# Antibody Fv variants against a Fibrobacter DeoR-like protein

The target is a DeoR-like helix-turn-helix domain-containing protein from Fibrobacter.

Target sequence: MAKKRSENVPINVLINVPIKDRQKKIIAAISKDAYASAQKLAEKFGVTEKTIRRDLQLLKQQNIITRVGANKNGYWKVN

Starting Fv, numbered sequentially along each chain: VH: QVQLVQSGAEVKKPGASVKVSCKASGYDISTGTLNWMRQAPGQGLEWMGWILPAIDLETYADKFQGRVTFTLDTSISTAYMELSRLRSDDTAVYYCARRSPRTPDFYLAYWGQGTLVTVSS VL: DVVMTQSPLSLPVTLGQPASISCRSSQSRLYSDPYKHLHWYLQKPGQSPQLLIYLASKRDSGVPDRFSGSGSGTDFTLKISRVEAEDVGVYYCMQSLQTPYTFGQGTKLEIK

Co-folded model of the target and the binder:
């Protein structure tokens, strides 16, 4: 299955990658502050910015969050 | 099409709990957030929180934290809002609502019909 | 919390005349192209709220084109070009940028 798209999996239906507690907390944090930076999230959760960026990318790929606006001036939206 | 049908009106005494159901059809209830609002008689709309079922995450407005619980039974496509330790000022019409399943943009496109909960001594 | 302030709160209008409702956000970053996180709902007497305008300016399906939404930054406007009897009810703006999602106080439109 994942095959169709590893690019082609209907995002909102079939991708059930386990979501870590930190990733759930990231969703809650950005829902309350859409402009929270990766730096602030990294400090809040005691991890690197690289880890936060990976978390955000995973959540985006699963259609849980959407990046809106320009890369550096944009924000995250919970779907 | 997408439809949200809520349980019927309830009359409760102060100190009791109420559990309002919201049955979804026309989409997979586990996709996206399901939101709960209330409206006291003659007053405006107040957001209570949402449940994001795909990842078992609930967010409650601070005012309701500790008194409200959102749950979901996917086998019957039904969401629940339970409000405990009811007070007379919890008298309101309670609504469930959600966004369009066709887009990730958030706006409350589909609303249940509302459930009047009356709390009287 | 983001505060949404509507004006006016009471709007008596002569049938067939235009109406305008404003909504101001305390959050300066509510504006975002193409997502303007501001939506308008009409609650007719005895009914659930129904979506009129989403993303500041897009009409929901079945909404007559006499309704239009506009705005940018913190200031948003709903306009009705010619008020009809069926337009009676309470209009709410709502922001969905950040939780808690918040509604304006409501604008009660009545035919005078």
């Amino acid at each position: 299955m994942a095959k169709k798209r590893s690019e082609n999996v209907p995002i909102n239906v079939l991708i059930n990658v386990p979501i870590k507690d930190r990733q759930k907390k990231i969703i809650a944090a950005i829902s309350k502050d859409a402009y929270a930076s990766a730096q602030k999230l990294a400090e809040k959760f005691g991890v690197t910015e690289k880890t936060i960026r990976r978390d955000l990318q995973l959540l985006k790929q699963q259609n849980i969050i959407t990046r809106v606006g320009a890369n550096k001036n944009g924000y995250w939206k919970v779907n | 099409q997408v439809q949200l049908v809520q349980s019927g009106a309830e009359v409760k005494k102060p100190g009791a709990s109420v559990k309002v159901s919201c049955k979804a059809s026309g989409y997979d209830i586990s996709t996206g957030t399901l939101n709960w609002m209330r409206q006291a008689p003659g007053q405006g709309l107040e957001w209570m929180g949402w449940i994001l079922p795909a990842i078992d995450l609930e967010t409650y407005a601070d005012k309701f934290q500790g008194r409200v619980t959102f749950t979901l039974d996917t086998s019957i496509s039904t969401a629940y809002m339970e409000l405990s330790r009811l007070r007379s000022d919890d008298t309101a019409v309670y609504y469930c609502a959600r966004r369009s399943p066709r887009t990730p943009d958030f706006y409350l496109a589909y609303w249940g019909q509302g459930t009047l909960v009356t709390v009287s001594s | 919390d983001v505060v949404m302030t509507q004006s006016p709160l009471s709007l008596p209008v002569t049938l067939g005349q235009p109406a305008s409702i404003s909504c101001r956000s305390s959050q300066s970053r509510l504006y975002s192209d193409p997502y303007k996180h501001l939506h308008w709902y009409l609650q007719k007497p005895g009914q659930s709220p129904q979506l009129l305008i989403y993303l500041a300016s897009k009409r929901d399906s079945g909404v007559p084109d006499r309704f239009s939404g506009s705005g940018s930054g913190t200031d948003f406007t709903l306009k009705i070009s010619r008020v009809e009897a069926e337009d009676v009810g309470v209009y709410y703006c709502m922001q969905s940028l950040q939780t808690p999602y918040t509604f304006g106080q409501g604008t009660k439109l009545e035919i005078k």

All structures and binding effects described here are computed predictions, not laboratory measurements.

(1) The first variant is light S96->T/T99->R, in CDR-L3. In the starting design, the initial baseline, these residues hydrogen-bond to target K77 and S31, respectively. The variant is predicted to bind far more weakly and is dropped. It has no reliable placement on the target, so contacts cannot explain the loss.

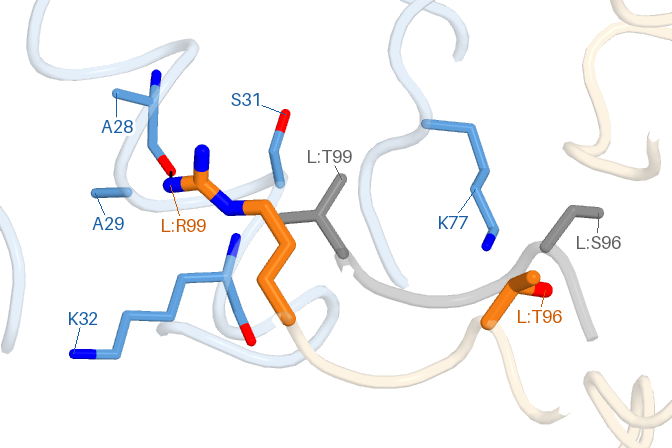
Light S96->T/T99->R near target S31, K32 and K77, with old side chains gray, new ones orange and target residues blue. Throughout, dashed lines are the polar contacts of just the one model drawn; some don't hold up in repeat predictions, and the text doesn't count them.

(2) In heavy F106->Y/light S96->N, the old phenylalanine grazes target K77, to which the serine's backbone hydrogen-bonds. Predicted binding is tighter, making this the baseline. Neither new residue holds a contact, but the Fv shifts, bringing heavy L52 and I55 against target I27, and heavy A54 against target I64. This hydrophobic packing by CDR-H2 may explain the gain.

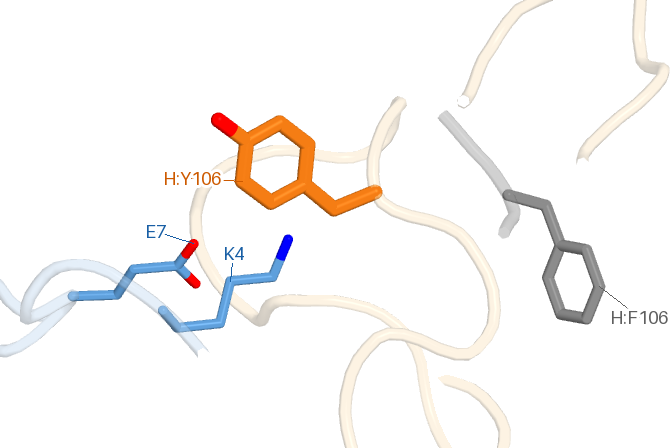
Heavy F106->Y near target K4 and E7, with the earlier binder superimposed on the new pose.

(3) Next comes heavy L52->Q/I55->V/D56->Q with light T99->H. The three heavy residues lie around target K24, I27 and I64, while the threonine pairs backbones with target S31. The variant is predicted to bind more weakly, and the baseline stands. Heavy Q52 trades target I27 for a hydrogen bond to N79, and light H99 loses the backbone pairing. Either loss could contribute.

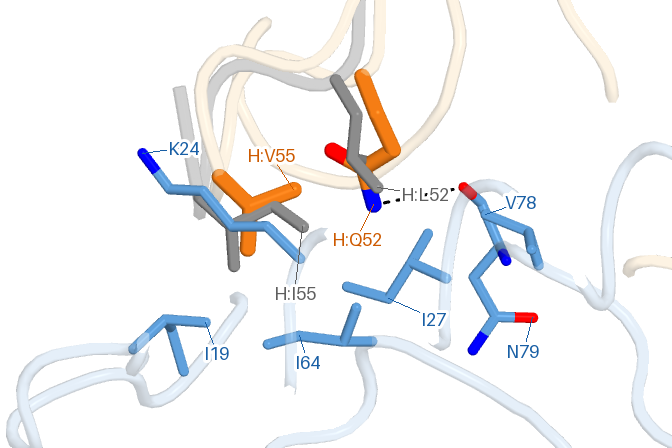
Heavy L52->Q/I55->V among target I19, K24, I27, I64 and N79.

(4) Heavy S30->G/Y106->A accompanies light S61->K/L97->D. Only the leucine has steady contacts, with target A34 and Y75. Modelled binding is much weaker, and nothing is kept. Light D97 only skims those residues, probably because a carboxylate is costly to bury against nonpolar surface.

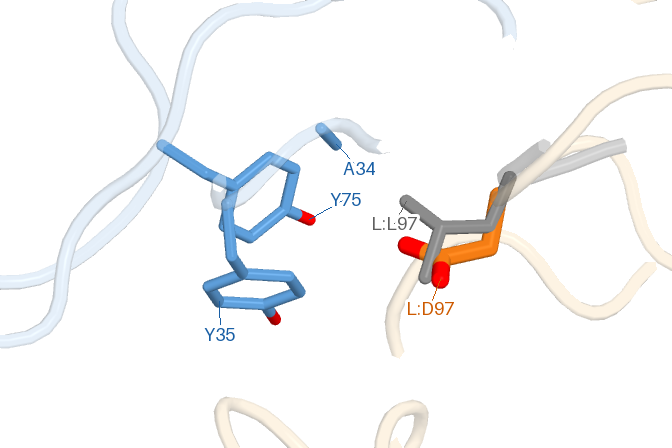
Light L97->D beside target A34, Y35 and Y75.

(5) This variant combines heavy L52->F/Y106->P with light Y31->N/H37->E. The leucine touches target I27, the histidine engages target Y75 and K77, and neither tyrosine has a steady partner. It is predicted to bind more tightly, and all four changes enter the baseline. Heavy F52 reaches target V13, I64, V78 and N79. Light E37 retains the hydrogen bond to target Y75 and forms a salt bridge with K77, as does heavy D105. Broader packing and charge pairing plausibly help, though no change is isolated.

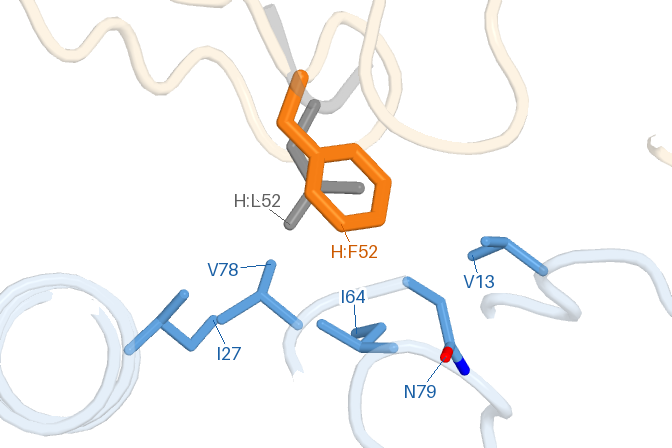
Heavy L52->F among target V13, I27, I64, V78 and N79.

(6) The changes are heavy I55->E/R99->Y and light Y35->I/T99->S. The isoleucine sits against target I19, I27 and I64, while the others contact target N79, V68 and S31, respectively. Predicted binding weakens sharply, so the baseline holds. No dependable pose emerges, but placing a charge among three isoleucines is a plausible cause.

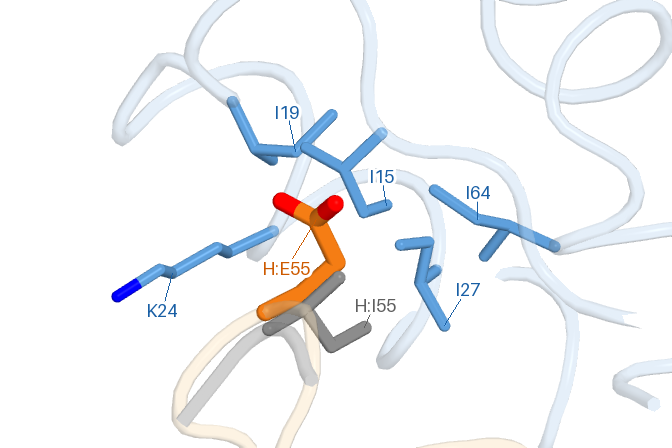
Heavy I55->E, superimposed on the earlier pose, near target I19, I27 and I64.

(7) Heavy A54->F/light T99->W replaces an alanine that brushes target V13 and I15, and the threonine bonded to target S31. The pair is predicted to bind far more weakly and is discarded. Heavy F54 finds no steady partner. Light W99 moves its backbone pairing to target K32, and light Q98 loses its hold on target K32 and D33, suggesting that the bulky ring displaces CDR-L3.

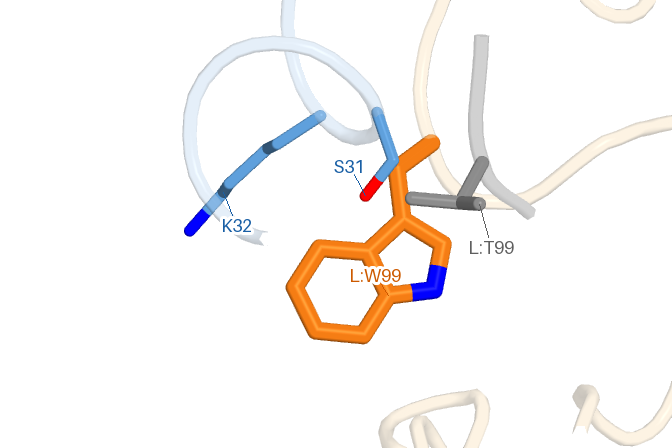
Light T99->W beside target S31 and K32.

(8) In heavy Y110->E/light L97->D, the original residues rest on target R5 and on target A34, Y35 and Y75, respectively. Much weaker binding is predicted, leaving the baseline unchanged. Heavy E110 holds no contact, light D97 makes only glancing ones, and heavy D105 loses its salt bridge to target K77. Aspartate again appears a poor substitute for this leucine.

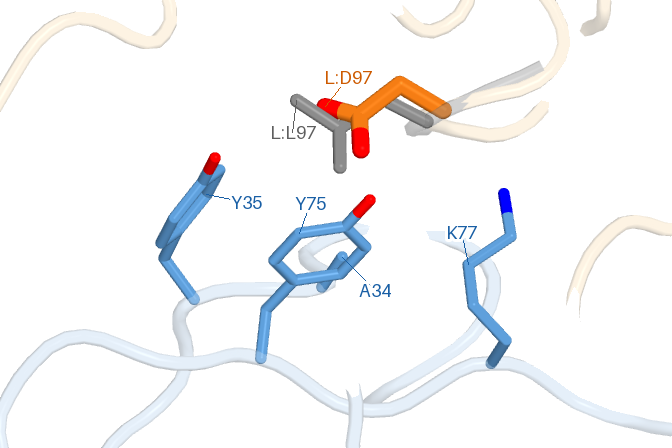
Light L97->D near target A34, Y35, Y75 and K77.

(9) Heavy P101->W/light T99->R alters a proline that skims target P10, I11 and N12, along with the partner of target S31. This variant is predicted to bind far more weakly and is set aside. Heavy W101 gains contacts with target E7, V9 and P10, but light R99 lies near the like-charged target K32, and light Q98 loses contacts. Repulsion and crowding may outweigh the added packing.

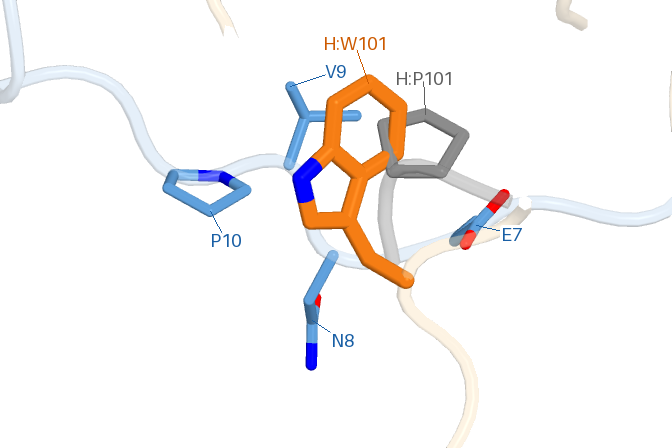
Heavy P101->W near target E7, V9 and P10, with the earlier binder superimposed on the new pose.

(10) Heavy T33->A/D56->Q/L57->Q is joined by light L97->P. The heavy residues respectively bond to target N79, graze K24 and lean on I27; light L97 covers target A34, Y35 and Y75. Computed binding is far weaker, and none is retained. The pose is too uncertain to interpret, although proline could distort CDR-L3.

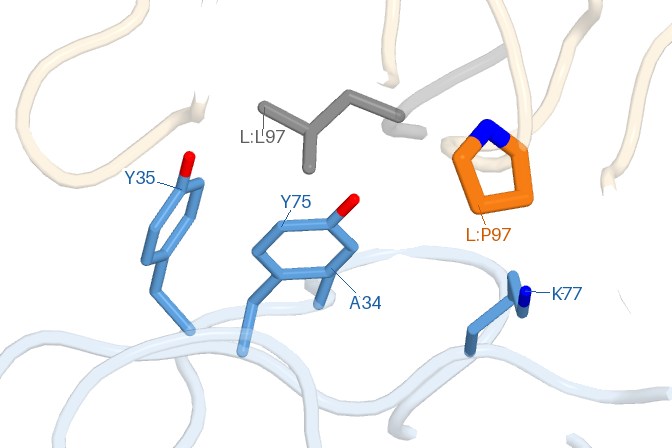
Light L97->P near target A34, Y35 and Y75.

(11) In heavy T103->S/light T99->N, the first threonine lightly touches target S6 and the second bonds to target S31. The variant is predicted to bind more weakly, so both threonines stay. Light N99 preserves the backbone pairing, while light Q98 slips off target D33. These modest differences do not clearly explain the result.

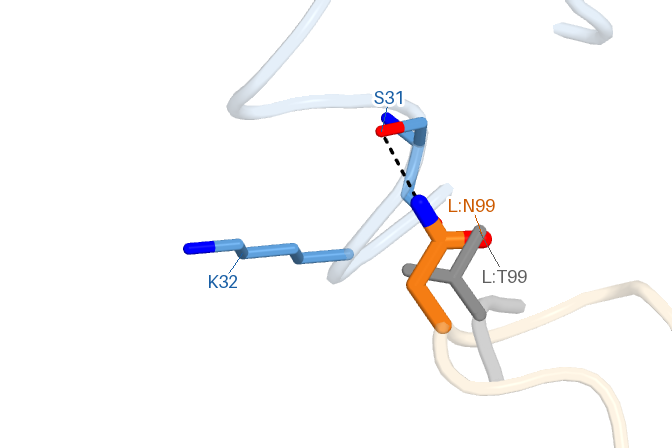
Light T99->N beside target S31 and K32.

(12) Heavy I55->D/light K36->Y replaces the isoleucine lying against target I19, I27 and I64, and a lysine that grazes target Y75. Predicted binding falls steeply, and the baseline remains. No trustworthy pose results; as in variant 6, an acid probably suits this hydrophobic patch poorly.

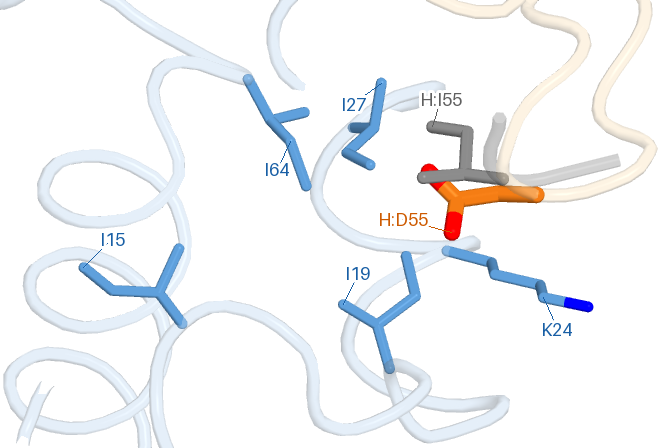
Heavy I55->D among target I19, K24, I27 and I64.

(13) Heavy R102->S/light D60->Y changes residues that form salt bridges with target E7 and R5, respectively. Predicted binding is about the same, and the pair is not adopted. Both bridges disappear, and heavy S102 merely brushes target I11. These charge pairs near the target's N-terminus seem to contribute little.

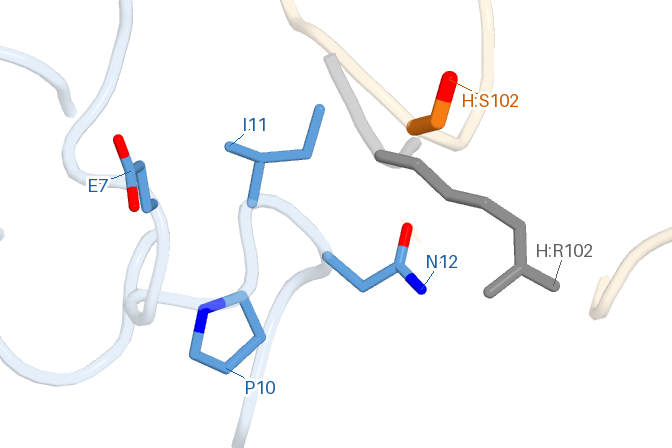
Heavy R102->S near target E7, P10, I11 and N12.

(14) Heavy A54->I/A109->W comes with light R29->V/L97->F. The first alanine skims target V13 and I15, and the second bonds to target R5. Light R29 pairs with target D33 and, like light L97, touches target Y35. The variant is predicted to bind more weakly and is dropped. Heavy I54 gains packing, but heavy W109 and light V29 lose their partners, and light F97 leaves target Y75. The lost salt bridge between heavy D105 and target K77 may also matter.

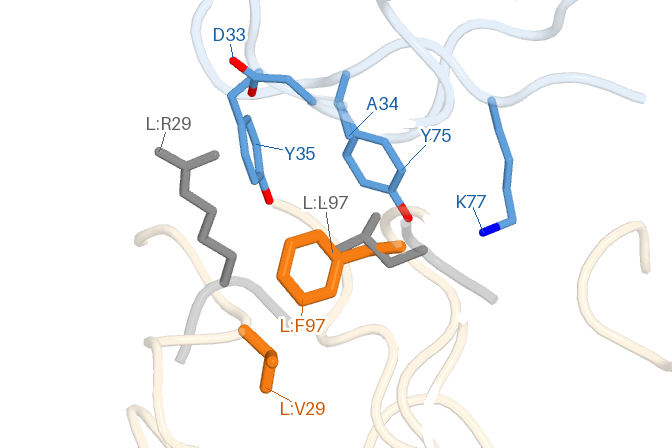
Light R29->V/L97->F near target D33, A34, Y35 and Y75.

(15) In light R29->K/Q98->H, the arginine contacts target D33 and Y35, and the glutamine contacts target K32 and D33. Tighter binding is predicted, and both changes join the baseline. Light K29 has no steady partner, whereas light H98 hydrogen-bonds to the target backbone at K32 and A34 and lies against D33, A34 and Y35. That fit may outweigh the lost arginine contacts, though neither change is tested alone.

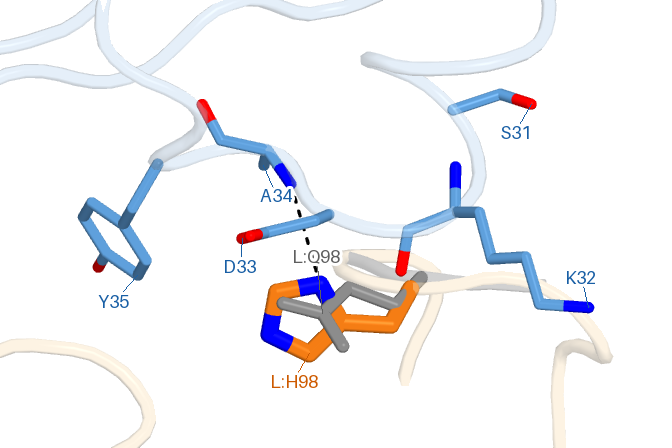
Light Q98->H beside target K32, D33, A34 and Y35.

(16) Light L30->E/N31->L changes a CDR-L1 leucine without steady contacts and an asparagine that grazes target Y35 and N73. Modelled binding is essentially unchanged, so the baseline is kept. Light L31 settles against target Y35, perhaps offsetting contacts that CDR-H3 loses with target R5 and E7.

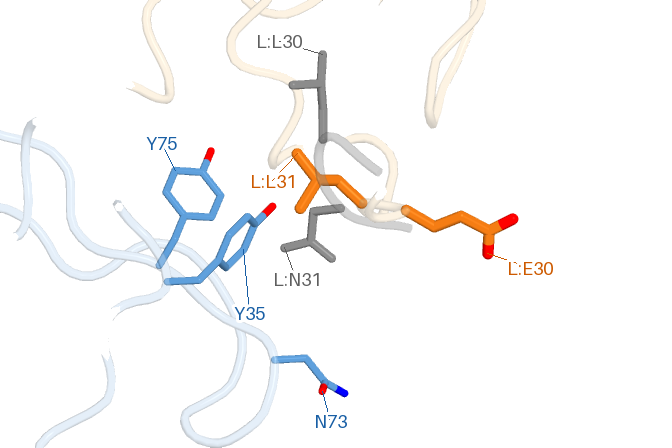
Light L30->E/N31->L near target Y35, N73 and Y75.

(17) Heavy F52->L is combined with light N31->Y/Y35->N/D60->Y. Heavy F52 touches target I64, V78 and N79, light D60 pairs with target K3 and R5, and the others make little contact. The variant is predicted to bind about as tightly and is not carried forward. Heavy L52 returns to target I27, light N35 meets target V68 and Y75, and neither new tyrosine engages. Gains and losses appear to balance.

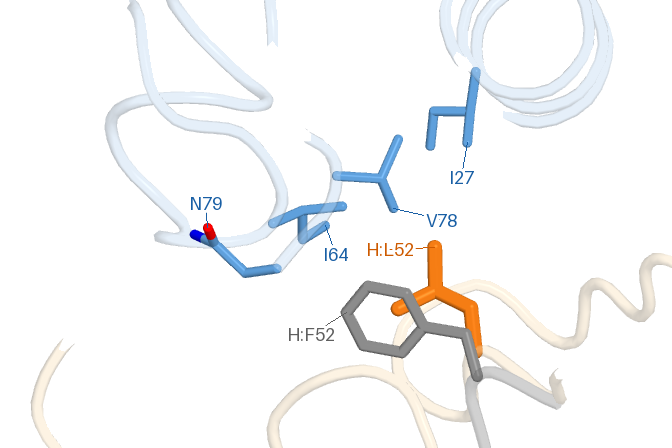
Heavy F52->L among target I27, I64, V78 and N79.

The best design is variant 15, predicted to bind far more tightly than the start, with a confidently modelled interface. It carries heavy L52->F/F106->P and light R29->K/Y31->N/H37->E/S96->N/Q98->H.

Final sequence: VH: QVQLVQSGAEVKKPGASVKVSCKASGYDISTGTLNWMRQAPGQGLEWMGWIFPAIDLETYADKFQGRVTFTLDTSISTAYMELSRLRSDDTAVYYCARRSPRTPDPYLAYWGQGTLVTVSS VL: DVVMTQSPLSLPVTLGQPASISCRSSQSKLNSDPYKELHWYLQKPGQSPQLLIYLASKRDSGVPDRFSGSGSGTDFTLKISRVEAEDVGVYYCMQNLHTPYTFGQGTKLEIK

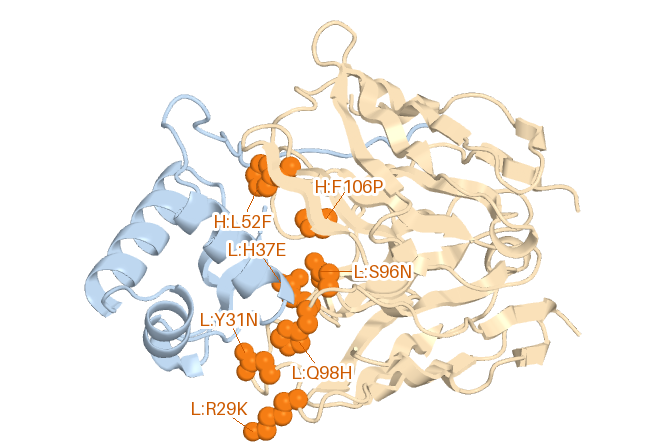
The final complex, with the target pale blue, the binder pale orange and side chains that differ from the start as orange spheres.

The predictions favor a hydrophobic CDR-H2, with heavy W50, F52, I55 and L57 covering target I19, I27, I64 and V78; leucine also appears acceptable at heavy 52. In CDR-L3 they favor leucine at light 97 against target A34, Y35 and Y75, histidine at light 98 bonding to the target backbone, and threonine at light 99 against target S31. An acid at light 37 complements target K77, while salt bridges to the target's N-terminal loop look dispensable.

The predictions disfavor acids at heavy 55 or light 97, and every tested replacement of light L97 or T99 accompanies weaker modelled binding. Because the changes always come in groups, these preferences for individual positions remain inferences.